Student: The target is an M4 family metallopeptidase from Luteimonas panaciterrae.

Target sequence: ENVMQDGKPWRYMFKPSLDDESQDCYDKNSPMDDPHFTSGVGNHFFYLLSEGAVVPASYRAELVKADLVCNGDIDLTRITNKVAAQVWYRAITLYMTSQTGYPKAREATQQAAADLLDRGLLSKKQANAVACAWEAVNVPLPDGSKLATCQRT

Starting minibinder: MTPEEEAFYELAQRIAAERGLMAVSFDDDDGKMYIMLMPMISNNGRMLIDLTPLFESPLTEEEILELFKLSPEELAARTAAVYKKIWGE

Computed backbone of the complex, before any changes:
Amino acid sequence: ENVMQDGKPWRYMFKPSLDDESQDCYDKNSPMDDPHFTSGVGNHFFYLLSEGAVVPASYRAELVKADLVCNGDIDLTRITNKVAAQVWYRAITLYMTSQTGYPKAREATQQAAADLLDRGLLSKKQANAVACAWEAVNVPLPDGSKLATCQRT
Amino acid sequence: MTPEEEAFYELAQRIAAERGLMAVSFDDDDGKMYIMLMPMISNNGRMLIDLTPLFESPLTEEEILELFKLSPEELAARTAAVYKKIWGE
Repeated sequence: ENVMQDGKPWRYMFKPSLDDESQDCYDKNSPMDDPHFTSGVGNHFFYLLSEGAVVPASYRAELVKADLVCNGDIDLTRITNKVAAQVWYRAITLYMTSQTGYPKAREATQQAAADLLDRGLLSKKQANAVACAWEAVNVPLPDGSKLATCQRT
Repeated sequence: MTPEEEAFYELAQRIAAERGLMAVSFDDDDGKMYIMLMPMISNNGRMLIDLTPLFESPLTEEEILELFKLSPEELAARTAAVYKKIWGE
């Protein structure tokens, strides 16, 4: 049943569109500007970064890994919720503003991961996972960005 | 998550959504659950709120609401203290 409404929690970070309202994949051409519908992309990114393209046990009769990604990349590295939260917190506090959209958020989180890597708080594999999770929800880097695209090794 | 942790997460998420935030949870190495409230991001470049409260669970509904009565500076300082507890920074 549909659980999306004012004040209700988002239930489907692994595939937000299961609520019949939220978006799974970034679309720069979408006319939708309401974050209550488009925040699904960010939630989806957080899940994929934290857990990888892992279908929850209760949905394995209905979904396969490919259903969780927008670009076919089912081999995402999980870094766990705790590490993902640290990356996100640093990105928000140092690199984002109230005007930040998804390409800039990707850039901010990749910079945050690079900082944490330089400080020995992430592995290179964990830092590389950030770009891959954003690409799995179709979020590009901003035009002219020098940051890396998804790299597995 | 236990049923109690799930209920707390759902409470935090409901309160957060009313304020343009999304709740995520994670466990520290000791098994303590923490909630981070993240800004909602729009497709077209808007964050609704640029603060990201961070707190140890559980809190009562009233205690969560009290966080939003703090000045931005007080909330940021409290959040930074929790961050330091979790990550040592």

Tutor: All the structures and binding effects we discuss are computed, not measured.

Student: What happens when the binder takes R14→M and M36→R?

Tutor: It is a large predicted loss, with no reliable binding arrangement. Binder R14 has no steady target contact, but M36, on the second strand, rests against target A85, W88 and Y89. A charge probably suits that hydrophobic patch poorly, though the edits are not tested separately.

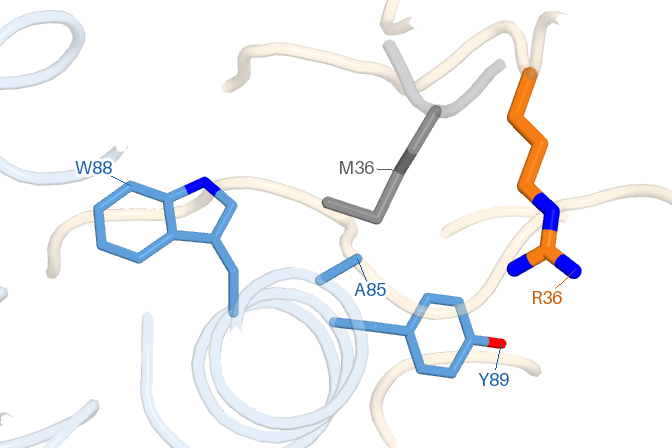
M36→R, laid onto the earlier pose beside target A85, W88 and Y89, with the old side chain gray, the new one orange and target residues blue. Dashes in these pictures mark polar contacts in a single prediction; some don't hold up in repeat predictions, and the text doesn't count them.

Student: And P39→A with M40→R, in the binder's loop?

Tutor: They are predicted to impair binding severely, and the model cannot place the binder with confidence. In the reference, still the starting design, P39 touches target I92, and M40 lies against target P35, H36 and S39. Losing proline's rigidity or replacing a nonpolar side chain with a charged one could each be responsible.

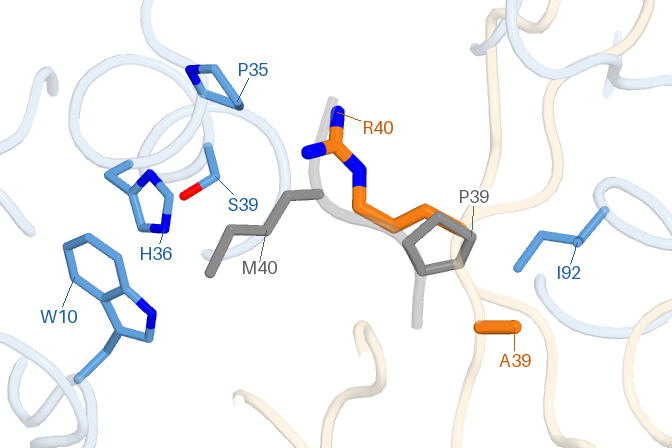
P39→A and M40→R, laid onto the earlier pose near target W10, P35, H36, S39 and I92.

Student: What about M22→F and F26→A on the first strand?

Tutor: That design is expected to reduce affinity. Phenylalanine at 22 keeps methionine's contact with target N43. Alanine at 26, however, hardly reaches target N81, K82 and A85, which the ring covers in the reference. The lost packing is the likelier cause.

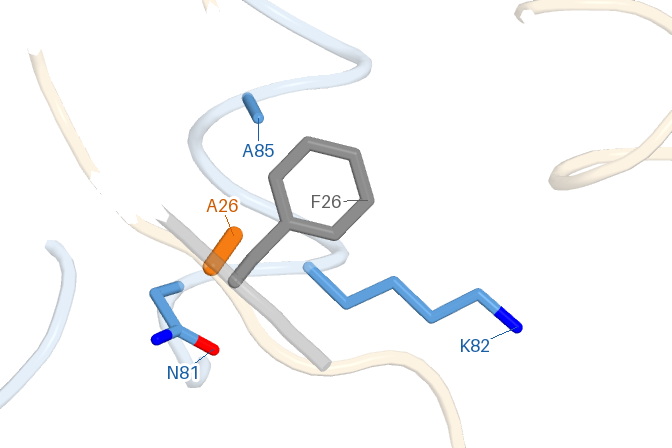
F26→A beside target N81, K82 and A85.

Student: How do N44→Q and W87→H fare?

Tutor: The pair gives a large predicted loss. Binder Q44 still hydrogen-bonds to target D33, now through its backbone. On the third helix, the smaller H87 keeps tryptophan's contacts with target K82 and Q86 but misses A85. Binder M36 also leaves target Y89, and binder Y83 loses its hydrogen bond to target Q86, suggesting that the large ring supports its neighbours.

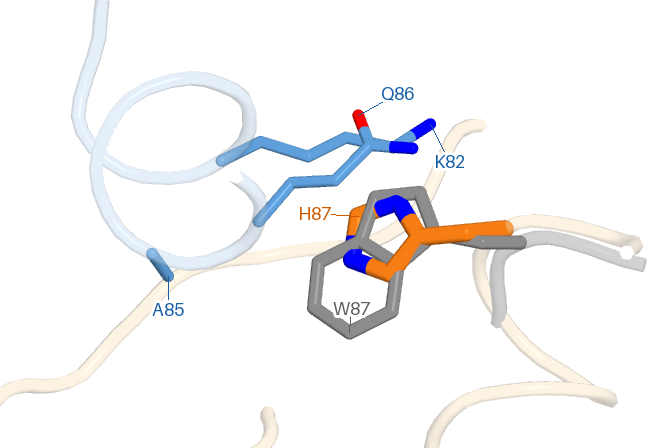
W87→H beside target K82, A85 and Q86.

Student: Suppose we combine E18→R and F26→Q.

Tutor: Affinity is expected to fall sharply, and no dependable pose emerges. Binder E18, on the first helix, has no steady target contact. Polar glutamine may be a poor substitute for F26 against target N81, K82 and A85, but an indirect effect of R18 remains possible.

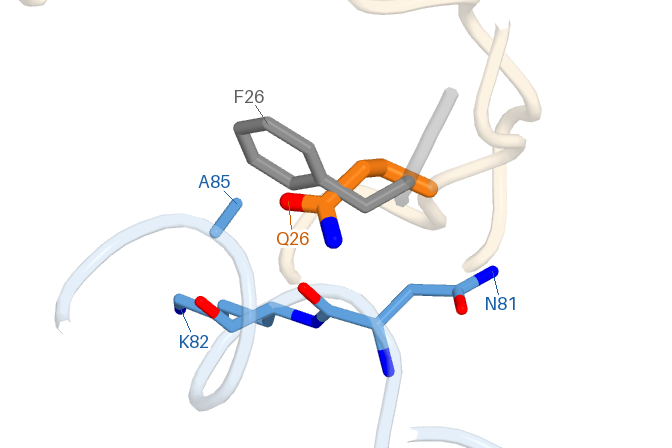
F26→Q beside target N81, K82 and A85.

Student: What do N43→R and A80→V do?

Tutor: They are predicted to impair binding greatly. The binder's loop residue N43 sits against target Y26 and T38 and hydrogen-bonds to the backbone of target D27. Arginine trades these for contacts with target K28, S30, M32 and D33, perhaps because it is too long for the original site. Binder position 80 only grazes target Y89 with either side chain.

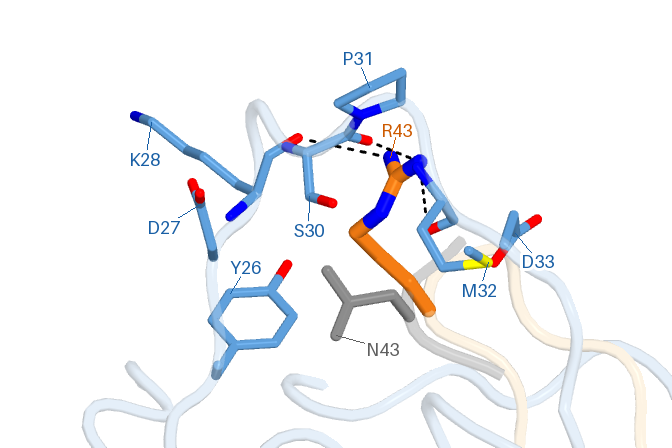
N43→R among target Y26, D27, K28, S30, P31, M32 and D33.

Student: And N43→E together with W87→F?

Tutor: This is a predicted loss. Binder E43 hydrogen-bonds to target Y26 but gives up D27 and T38. Binder F87, like histidine, misses target A85, and again the binder's M36 leaves target Y89 while its Y83 loses the bond to Q86. The repetition suggests that tryptophan's size matters.

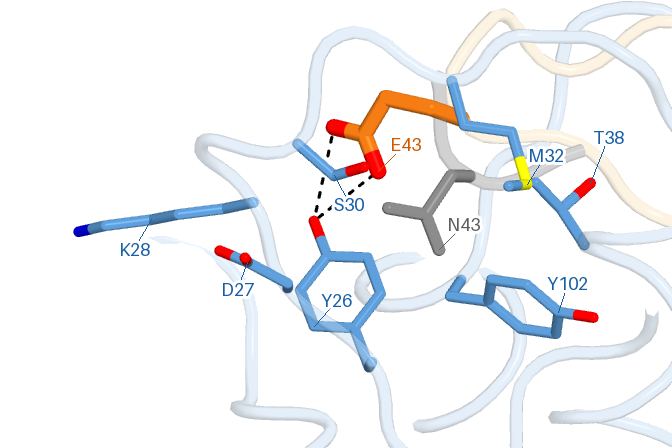
N43→E among target Y26, D27, K28, S30, M32, T38 and Y102.

Student: What comes of G45→P and Y83→F?

Tutor: A large predicted loss. Binder G45 makes a backbone hydrogen bond with target T100, which disappears with proline, a rigid residue lacking an amide hydrogen. Binder F83 still touches target Y89 but has no hydroxyl to offer Q86. Binder T52 also leaves target Y89 and I92. Either edit could account for the drop.

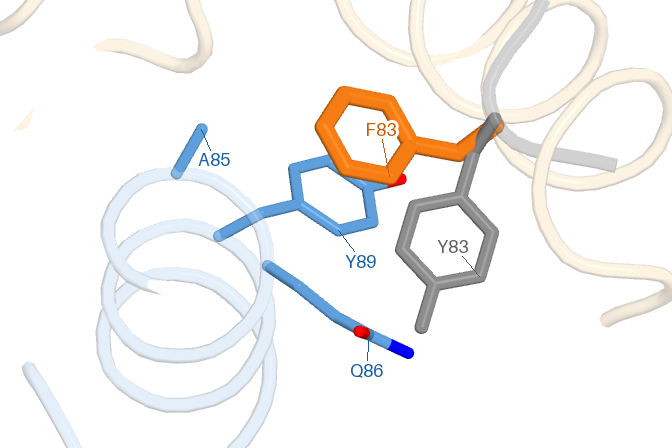
Y83→F beside target A85, Q86 and Y89.

Student: How about E18→R with D28→E?

Tutor: These are expected to reduce affinity substantially. Binder D28 scarcely reaches target K82, whereas the longer glutamate forms a salt bridge with it. Meanwhile binder D29 loses its own bridge to K82, and binder Y83 its bond to target Q86. R18 makes no steady contact, so the interface does not readily explain so large a loss.

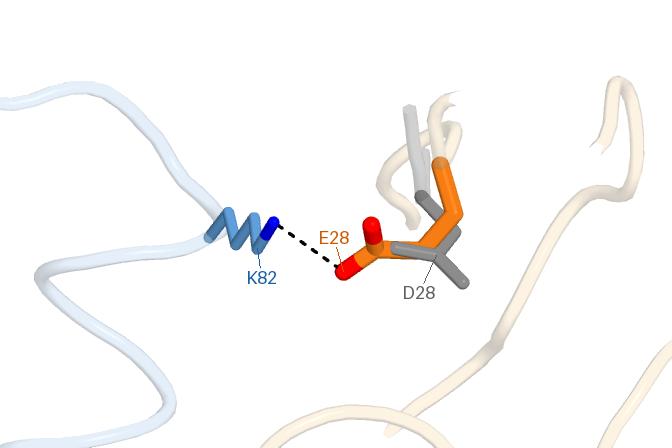
D28→E beside target K82.

Student: What is the result of S25→I and D29→Y?

Tutor: Binding is predicted to be impaired. Binder position 25 keeps its hydrogen bond to target N81, which uses the backbone and so needs no serine. Binder Y29 gives up the salt bridge to target K82 and finds no steady replacement, which may contribute.

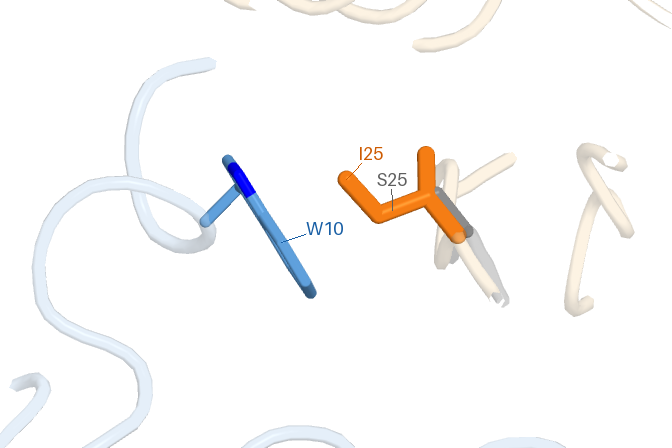
S25→I, shown with target W10.

Student: And R46→E with E89→Q?

Tutor: Predicted binding is essentially unchanged. Binder position 46 only brushes target S98 and T100 with either charge. Binder Q89 loses glutamate's salt bridge to target R119, so that bridge appears dispensable.

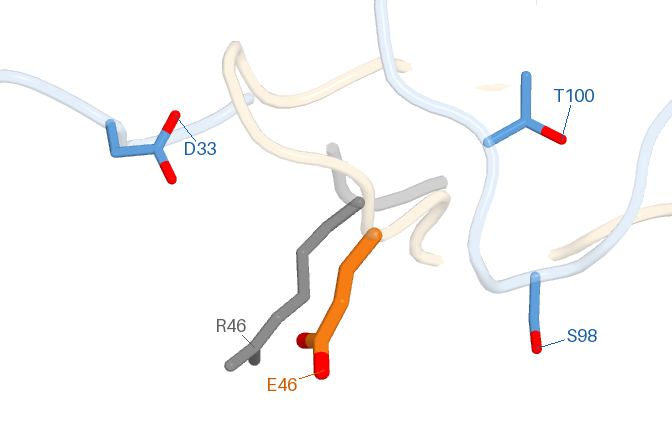
R46→E near target D33, S98 and T100.

Student: What about E18→D and A80→S?

Tutor: Affinity is expected to stay about the same. Binder position 18 remains without a steady contact, and S80, like alanine, just skims target Y89. These are modest edits at positions that do little at the interface.

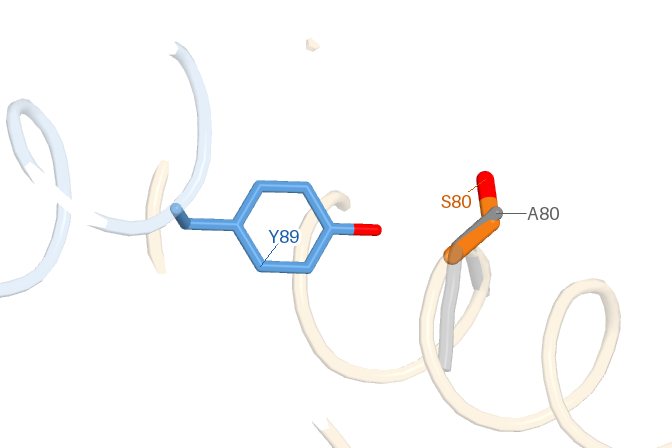
A80→S near target Y89.

Student: How does the binder respond to D27→W and D28→W?

Tutor: There is no clear predicted gain or loss. Both aspartates lie barely within reach of target K82. W27 now settles against target N81, K82 and A85, while W28 finds no steady partner. Binder F26 loses N81 and K82, and binder S25 its bond to N81, so the new contacts seem to replace old ones.

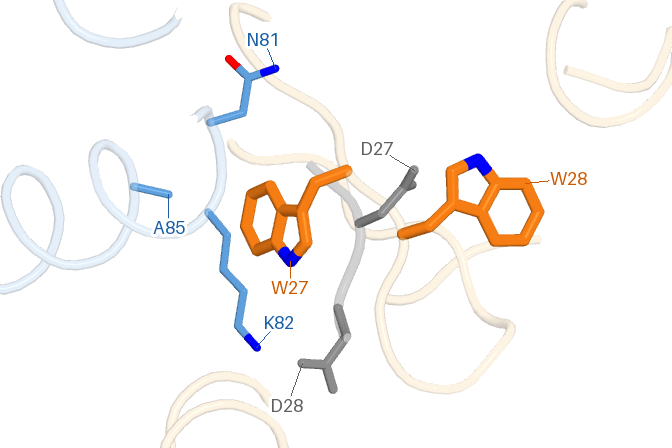
D27→W and D28→W near target N81, K82 and A85.

Student: What happens with F26→I and E89→P?

Tutor: They are predicted to improve binding, and this design becomes the reference. Binder I26 keeps target K82 and A85 but releases N81, which now hydrogen-bonds with binder D27. Binder M38 also gains target I92, while P89 gives up the bridge to target R119. Isoleucine may preserve the packing alanine lacks while making room for D27, though neither edit can be credited alone.

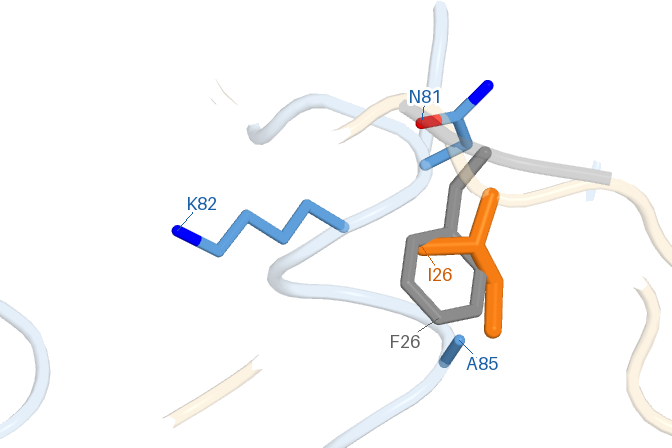
F26→I beside target N81, K82 and A85.

Student: On that reference, what do I41→P and R46→Y do?

Tutor: They are expected to enhance affinity, so both are carried forward into a new reference. Binder P41 keeps isoleucine's contacts with target W88, G101 and Y102, including the backbone hydrogen bond to Y102, but loses M96. In the preceding reference, binder R46 hydrogen-bonds to the backbone of target T97, S98 and T100; tyrosine simply rests against S98.

The pose also shifts. Binder M22 gains target M13 and F46, and binder V24 gains N81, while binder D27 loses its bonds to N81 and D29 its bridge to K82. Loop stiffening or the new packing might explain the gain, but the contacts do not settle it.

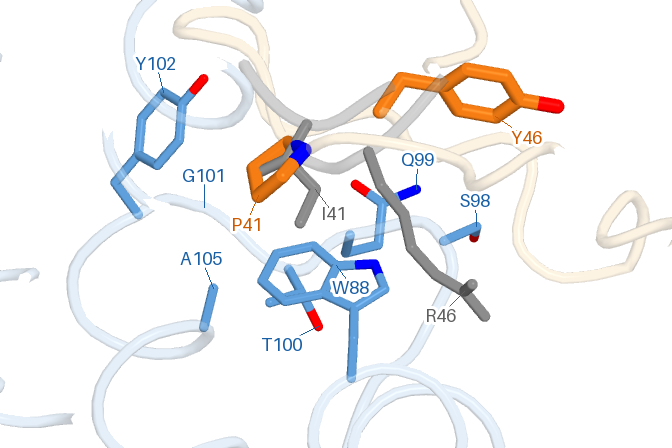
I41→P and R46→Y among target W88, S98, Q99, T100, G101, Y102 and A105.

Student: And I26→F with N43→G?

Tutor: That is a predicted loss against the reference. Binder F26 regains target N81, but binder I86 leaves K82, whose salt bridge passes from binder D28 to D29, and binder Y83 loses its bond to target Q86. Binder G43 keeps a backbone hydrogen bond to target T38 but loses asparagine's packing there. Either the returning ring or a looser loop could be at fault.

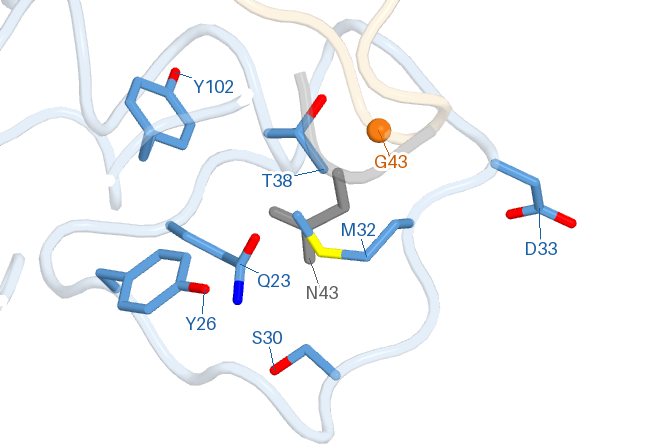
N43→G among target Q23, Y26, S30, M32, D33, T38 and Y102.

Student: Which design is best overall?

Tutor: The one carrying F26→I, E89→P, I41→P and R46→Y. It is predicted to improve binding over the start, with a confidently modelled interface.

Final sequence: MTPEEEAFYELAQRIAAERGLMAVSIDDDDGKMYIMLMPMPSNNGYMLIDLTPLFESPLTEEEILELFKLSPEELAARTAAVYKKIWGP

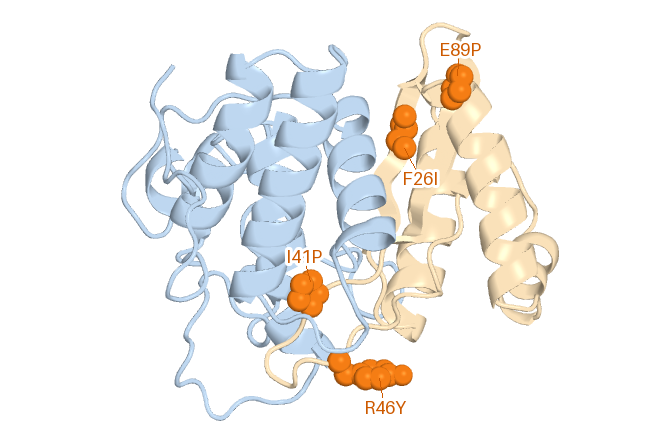
The final complex, with the target pale blue, the binder pale orange and side chains that differ from the start as orange spheres.

Student: So what does this target want from a binder?

Tutor: The edits come in pairs, so preferences at single positions are inferences. The predictions favor hydrophobic cover along the target helix carrying K82, A85, W88 and Y89, supplied by the binder's isoleucine at 26, methionines at 36 and 38, and tryptophan at 87. They also favor tyrosine at binder 83, whose hydroxyl reaches target Q86, and an acidic side chain near target K82.

In the binder's loop, they favor P39 against target I92, M40 and P41 against target W88, asparagine at 43 against target T38, and glycine at 45. Position 46 accepts varied side chains, and the salt bridge from 89 appears unnecessary.

The predictions argue against arginine at binder 18, 36, 40 or 43, alanine or glutamine at 26, smaller rings at 87, proline at 45 and removing the hydroxyl at 83. A new salt bridge or a bulkier side chain does not guarantee a predicted gain, particularly when it displaces an existing contact.